The binder covers a mostly helical surface of the core-binding (CB) domain-containing protein from Cyanophyceae, where aromatic side chains lie among charged ones beside a short hydrophobic loop. Every structure here is a computed model, and every verdict on whether a change strengthens, weakens or maintains binding is also calculated rather than measured.

Target: MSEFEKEVAKIEKYNQPLLDGFKVWLEKANLSAKTIKMHITNIEFFAEYLVYYEPLQKLDEADEQDVSSFLIDWFPRKALWASESSTKSYMTSFKKFFSYMVETDKISPDIEAEVKDTLKEYKDDFLDAVSE

Starting nanobody: EVQLVESGGGVVQPGRSLRLSCAASGFIFSKSMMHWVRQAPGKGLEWIGNIFNDILIDYNPSLKSLVTISRDDSTNTLYLQMNSLRAEDTAIYYCARARGFFVSSISDFDSWGKGTLVTVSS

This is the structural model for those sequences.
């Protein structure tokens, strides 16, 4: 196993408790099992993006620049299934995930605020990126 | 070793339905994004759709009304249900996998089955 692959595996192991906690947090919000699975899946796919290139990032190291780069560039280019509907789904998942991370003291509230501001300001750009 | 084996192809009359299967082994099927692709005679590869779980299922817009993709993680089996088959649906049908969740083109698939032939004819 290469050094790169070893570092990715360490980050994936680090991220798993964060994802598990997010699932429990979503369950407390009276969301359907189907909706919870969708949010978890979306954040898992974002986590794969964060370790695609160096520097490798853990989920608690992501900020609004990572979210915007994913939505404006990565997702439209790298997902055959990308659509306005799935983009909106990711945007909702990001809002919830970063709220969970602040609520559990994993990130600064400033980071959550910047993510939410970015999602609001650039919503139409993100949707246009997946439109044909 | 990753293996994908399609089955269920054959000759079928126009307007009928057919269900294809893909048996998977050599990887963690339940954690993999699985795809269906087809190739009509003399044509290029056409992506049909993908499935990760019961929530994340996506289709080529041109085929969306004609196909349904499903999976059974307990038997490591991927399915393609095709309805109201037409002559232009004659093709070799493949299941495929990429290393990660994201695929920008069909050339990114690293694992393919040998395909199963579907012939739609009177």
């Amino acid at each position: 196993m290469s050094e790169f692959e070893k570092e990715v595996a360490k980050i994936e192991k680090y991220n798993q408790p964060l994802l598990d906690g997010f699932k429990v947090w979503l369950e407390k919000a009276n969301l359907s099992a189907k909706t919870i699975k969708m949010h978890i899946t979306n954040i898992e796919f974002f986590a794969e993006y964060l370790v695609y290139y160096e520097p490798l990032q853990k989920l608690d190291e992501a900020d609004e620049q990572d979210v915007s780069s994913f939505l404006i560039d990565w997702f439209p280019r790298k997902a055959l299934w990308a659509s306005e509907s799935s983009t909106k789904s990711y945007m909702t998942s990001f809002k919830k995930f970063f709220s969970y991370m602040v609520e559990t003291d994993k990130i600064s509230p400033d980071i959550e605020a910047e993510v939410k501001d970015t999602l609001k300001e650039y919503k139409d750009d993100f949707l246009d990126a997946v439109s044909e | 070793e990753v293996q994908l084996v399609e089955s269920g192809g054959g000759v079928v009359q126009p307007g009928r339905s057919l269900r294809l299967s893909c048996a998977a082994s050599g990887f963690i099927f339940s954690k993999s994004m699985m795809h269906w692709v087809r190739q009509a005679p003399g044509k290029g590869l056409e992506w049909i759709g993908n499935i990760f779980n019961d929530i994340l299922i996506d289709y080529n817009p041109s085929l969306k009304s004609l196909v349904t993709i499903s999976r059974d993680d307990s038997t490591n089996t991927l399915y393609l249900q095709m309805n109201s088959l037409r002559a232009e649906d004659t093709a070799i049908y493949y299941c495929a996998r990429a290393r990660g969740f994201f695929v920008s083109s069909i050339s990114d698939f690293d694992s393919w089955g040998k395909g199963t032939l579907v012939t739609v004819s009177s």

Numbering runs sequentially along each chain and follows no antibody scheme. The binder's CDR2 lies along the target helix running from K34 to F45, while CDR3 reaches F45, E48, F70, W74 and the stretch from K78 to W81. Each round modifies the parent, the best design so far, which is replaced only when a variant scores above it.

## Round 1

D54->S/G100->S scores below the parent. Binder D54 in CDR2 forms a salt bridge with target K37, while G100 in CDR3 only grazes target E48. The variant has no reliable pose. Losing the charge pair is a plausible cost, but so is restricting a flexible glycine.

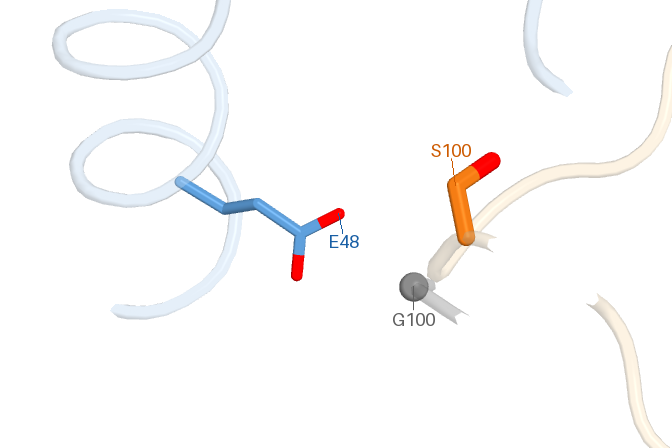
G100->S near target E48, overlaid on the parent's pose, with the old residue in gray, the new one in orange and the target in blue. The close-ups each come from a single predicted structure, whose polar contacts are dashed; the text goes by what most predictions agree on, which may be fewer bonds.

## Round 2

With N50->E/L56->W, predicted affinity is lower. In the parent's CDR2, N50 brushes target W81 and L56 rests on target F45. The variant cannot be placed with confidence, so a charge beside W81 and excess bulk beside F45 are only candidate explanations.

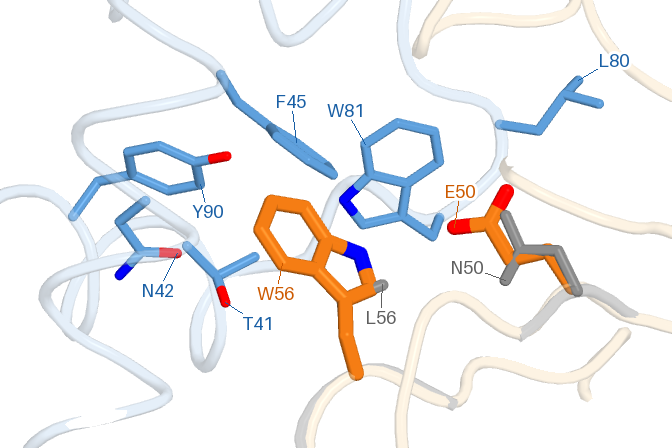
N50->E/L56->W overlaid on the parent's pose, with target T41, F45, L80 and W81.

## Round 3

The CDR3 pair S104->Q/F109->N lowers predicted affinity. Binder S104 lies against target K78, whereas F109 has no lasting contact with the target. No dependable complex emerges. Glutamine may be too long for its site, or F109 may help shape the loop.

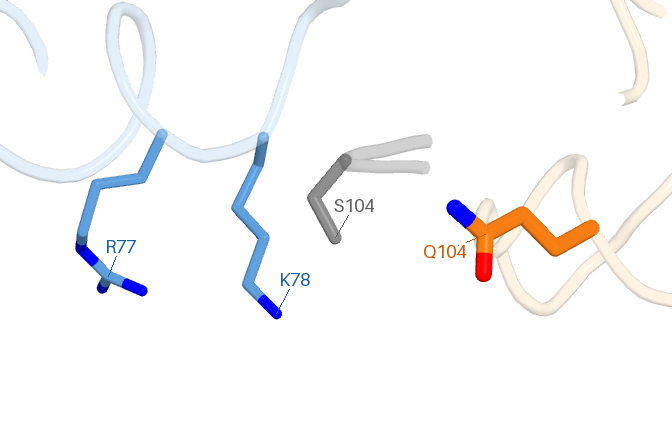
S104->Q overlaid on the parent's pose, beside target R77 and K78.

## Round 4

L56->M/S105->D scores above the parent, and both changes carry forward. Methionine keeps leucine's contact with target F45 and also reaches T41, perhaps because an unbranched chain adapts more easily to the helix. Binder position 105 skims target L80 before and after, and binder N53 stops leaning on K37. Neither change can be credited alone.

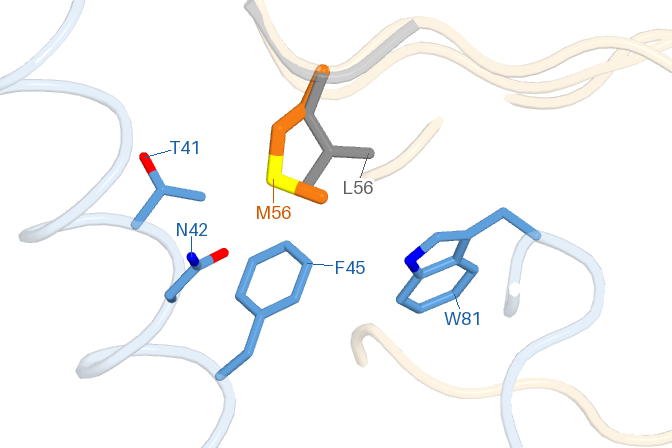
L56->M among target T41, N42, F45 and W81.

## Round 5

Predicted affinity is far lower with V103->M. The backbone of binder V103 hydrogen-bonds to the backbone of target K78 and L80, and the residue also nestles against L80. The variant gives no trustworthy pose. Valine's beta-branched side chain favors an extended backbone, so it may support this pairing in a way the longer methionine does not.

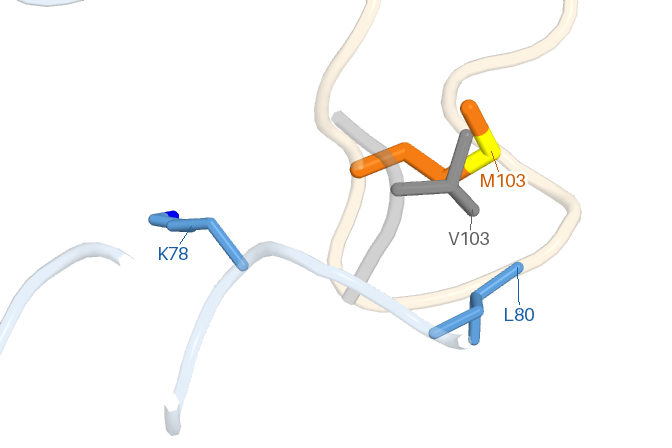
V103->M beside target K78 and L80.

## Round 6

D58->M/F102->L falls far below the parent. Binder D58 touches target W81, and F102 sits among target F45, E48, F70, W74, K78, A79 and W81. Leucine probably fills this largely aromatic pocket less well than a flat ring, although the variant's placement is uncertain and D58->M may share the blame.

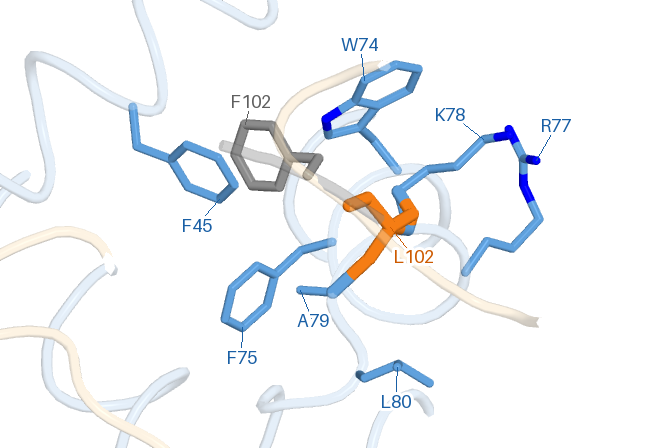
F102->L with target residues including F45, W74, F75 and K78.

## Round 7

D105->E scores about level with the parent, so D105 stays. The aspartate's faint contact with target L80 disappears with glutamate, as does the backbone hydrogen bond between binder V103 and L80. Position 105 appears peripheral enough to accept either acid.

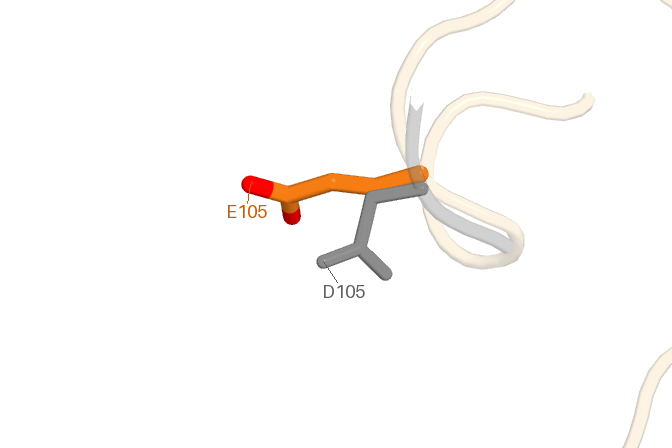
D105->E, with no target residue near enough to draw.

## Round 8

For F101->G/F102->V, predicted affinity is much lower. Binder F101 lies across target F45 and E48, with a hydrogen bond from its backbone to E48, and F102 occupies the adjoining pocket. Removing both rings presumably strips away much of CDR3's nonpolar contact, but there is no secure pose to confirm it.

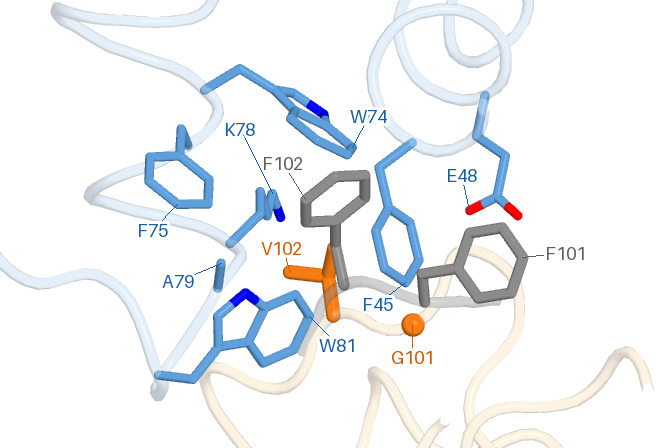
F101->G/F102->V with target F45, E48, W74 and W81.

## Round 9

S104->D on its own scores far below the parent. Serine sits against target K78, so an acid might seem a natural partner, yet the variant finds no convincing pose. The site may be too tight for aspartate, or may take water away from its charge without lining up a salt bridge.

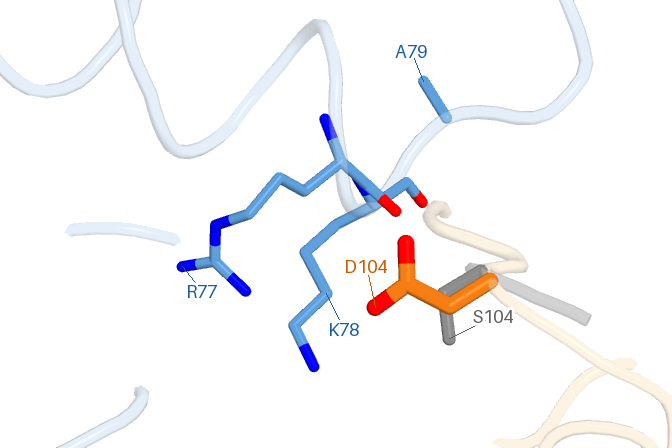
S104->D overlaid on the parent's pose, near target R77, K78 and A79.

## Round 10

D58->N on its own scores far above the parent and is kept. Both side chains rest against target W81, so the contacts do not explain the gain. Because the two are nearly the same shape, a reasonable inference is that a neutral amide costs less than a carboxylate to shield from water beside the tryptophan ring.

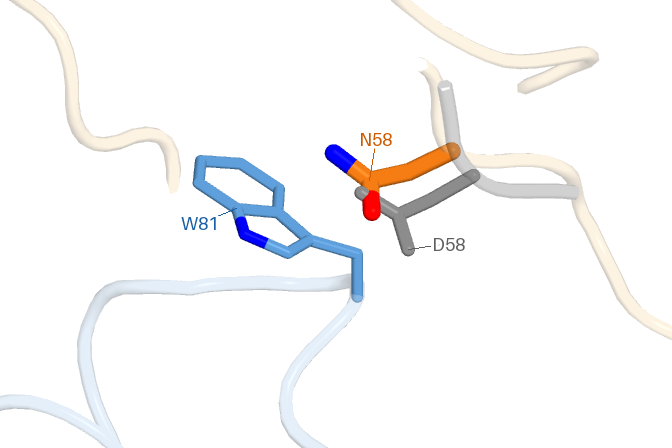
D58->N beside target W81.

## Round 11

Predicted affinity is higher with I55->V/M56->D, which becomes the parent. Valine retains isoleucine's contacts with target K34, K37 and M38, while aspartate keeps T41 and gives up F45. Elsewhere, binder N53 regains target K37, S104 adds a backbone hydrogen bond to the backbone of K78, and F102 loses W81. The shorter side chains may let the loops settle differently, though their separate effects are unknown.

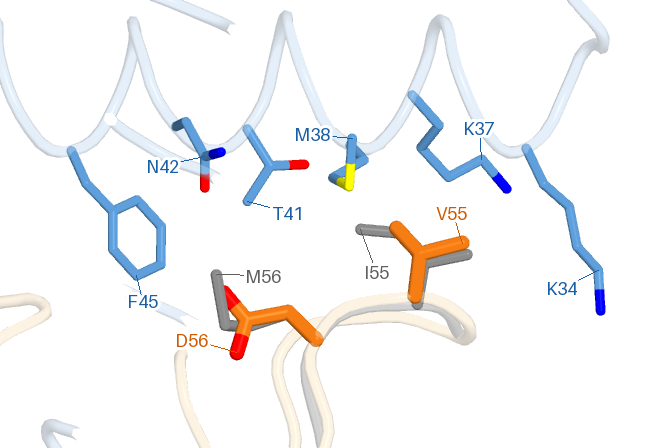
I55->V/M56->D with target K34, K37, M38, T41 and F45.

## Round 12

F52->L/N58->W makes predicted affinity far lower. Leucine still meets target T41 and F45, and tryptophan adds F45 to the contact with W81. Nearby, the hydrogen bond to target T41 passes from binder N53 to D56, and V55 loses target M38. Binder F102 also trades F75 for E48 and W81. This suggests that moving the bulk within CDR2 disturbs the fit, despite the new contacts.

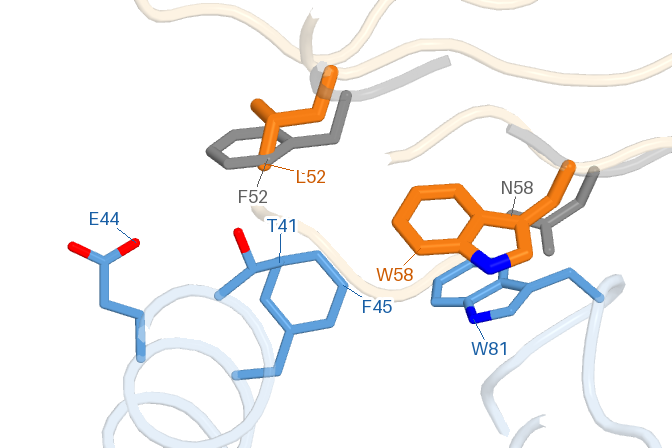
F52->L/N58->W with target T41, E44, F45 and W81.

## Round 13

G100->E/F102->I ends up far below the parent. Isoleucine keeps target F45, K78 and A79 but misses F70, W74 and F75, the aromatic residues that phenylalanine reaches. Binder position 100 swaps a glancing contact with target E48 for one with Y52, and binder H35 picks up W81. An underfilled pocket is the likely cost, though a new acid near E48 could contribute.

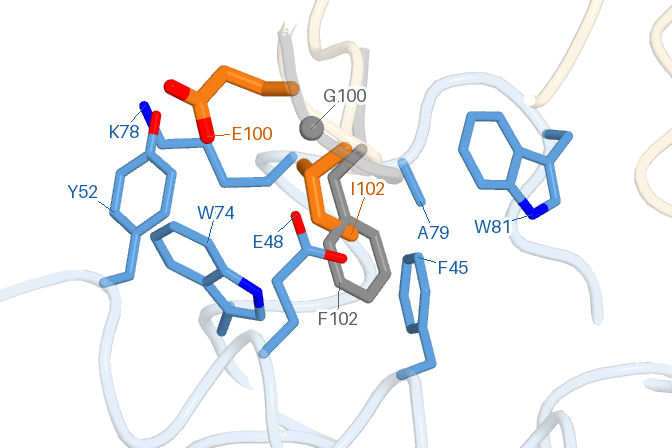
G100->E/F102->I with target F45, E48, Y52, W74 and K78.

## Round 14

With D54->E/S104->T, predicted affinity is much lower. Glutamate preserves the salt bridge to target K37 and also lies along that lysine. Threonine loses serine's backbone hydrogen bond to target K78 and only skims R77, K78 and L80. Its extra methyl group may hold the backbones apart, but the pair does not isolate that effect.

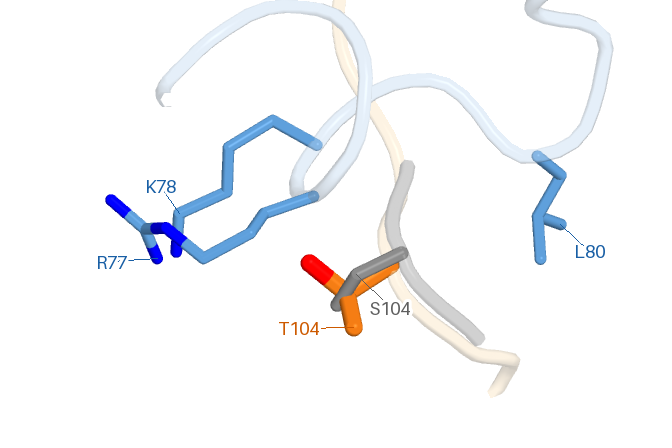
S104->T beside target R77, K78 and L80.

## Round 15

N53->S/F101->G scores far below the parent. Binder N53 touches target K37 and hydrogen-bonds to T41, while F101 covers F45 and E48. The variant's pose is unresolved. Shortening both residues may loosen the hold of CDR2 and CDR3 on the same helix.

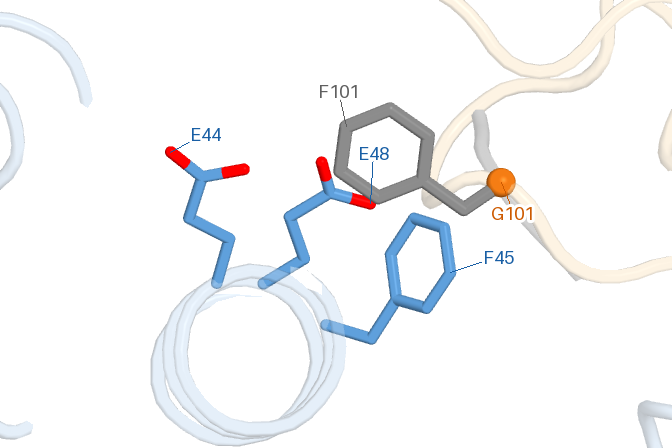
F101->G near target E44, F45 and E48.

## Round 16

Taken alone, F101->G gives lower predicted affinity. Glycine keeps the backbone hydrogen bond to target E48 but loses the ring's contacts with F45 and E48. Binder F102 exchanges F75 and A79 for E48, and S104 loses its backbone bond to K78, so the ring may also brace CDR3. The drop is smaller than in round 15, implying that N53->S adds a cost there.

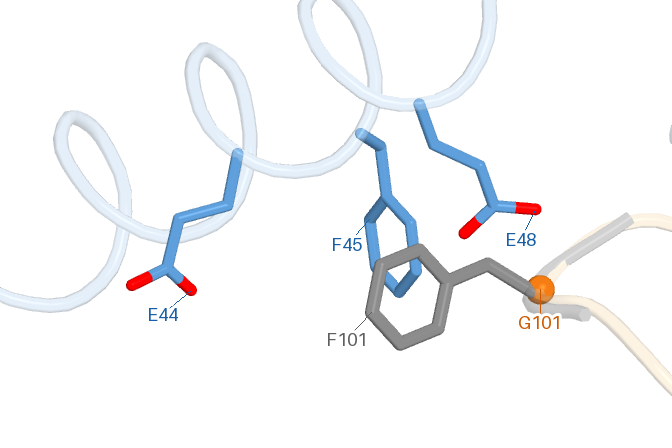
The single change F101->G, with target E44, F45 and E48.

## Round 17

F101->M/S104->N comes in far below the parent. Methionine reproduces the contacts with target F45 and E48, including the hydrogen bond. Asparagine stays against target K78 but loses the backbone pairing, and binder F102 shifts from F75 to E48. The lost bond points toward position 104, although methionine may also be an imperfect stand-in for a ring.

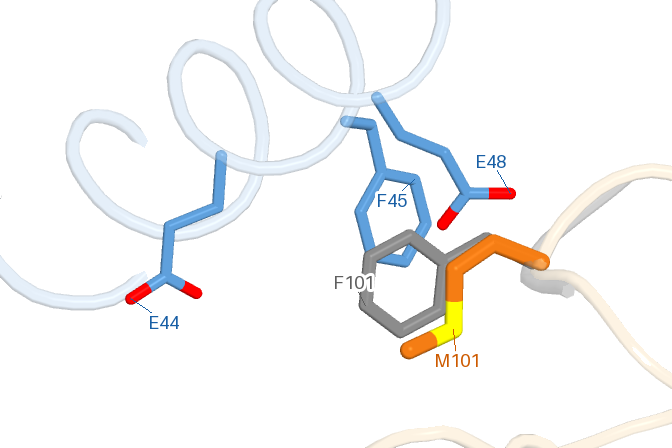
F101->M near target E44, F45 and E48.

## Round 18

Predicted affinity is far lower for N58->L/S104->Y. In the parent, N58 meets target W81 and S104 pairs with the backbone of target K78. Modelling yields no firm arrangement for the variant. Tyrosine probably crowds the serine's site, and the effect of leucine cannot be separated out.

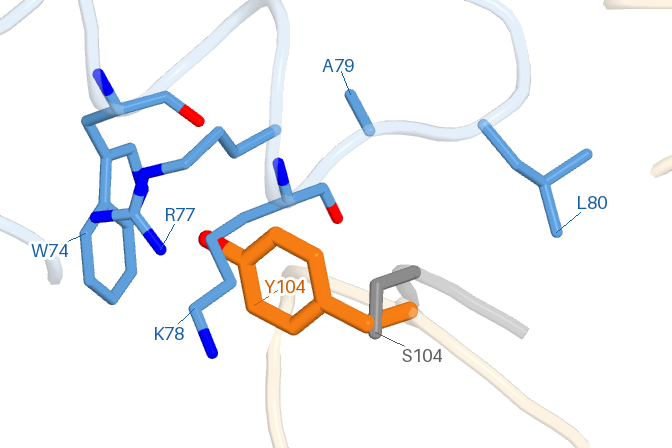
S104->Y overlaid on the parent's pose, with target W74, R77, K78 and L80.

## The resulting design

The best design is the round 11 variant, which scores far above the start and differs from it by I55->V/L56->D/D58->N/S105->D.

Final sequence: EVQLVESGGGVVQPGRSLRLSCAASGFIFSKSMMHWVRQAPGKGLEWIGNIFNDVDINYNPSLKSLVTISRDDSTNTLYLQMNSLRAEDTAIYYCARARGFFVSDISDFDSWGKGTLVTVSS

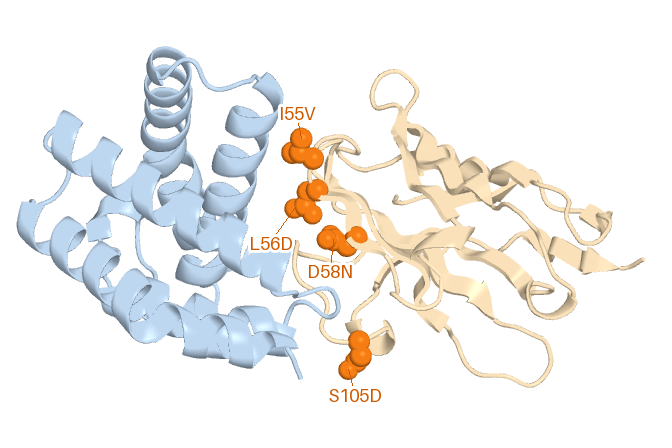
The whole final complex, with the target in pale blue, the binder in pale orange and the side chains that differ from the start as orange spheres.

## What the target wants

In the confidently modelled final complex, binder positions 101 to 104 form the heart of the interface. The predictions favor phenylalanine at 101, over target F45 and E48, and at 102, in the pocket lined by F45, F70, W74 and F75. Every aliphatic replacement at 102 scores far lower, though each comes with a second change. Valine at 103 and a small serine at 104 suit the backbone pairing with target K78 and L80. Methionine at 103 and aspartate at 104 are each very costly alone, and the other larger residues tried at 104 all belong to lower-scoring pairs. Position 105 accepts either acid.

In CDR2, the predictions favor an aromatic F52 against target T41 and F45, an N53 amide hydrogen-bonded to T41, an acid at 54 facing K37 and a compact hydrophobic residue at 55, with most of this evidence coming from paired changes. Position 56 need not be hydrophobic. Binder M33 and W47 provide nonpolar cover for target W81, and beside that ring a neutral asparagine at 58 is strongly preferred to aspartate. Overall, the predictions argue against a negative charge at 58, the loss of either interface ring in CDR3, and added bulk where the two backbones meet.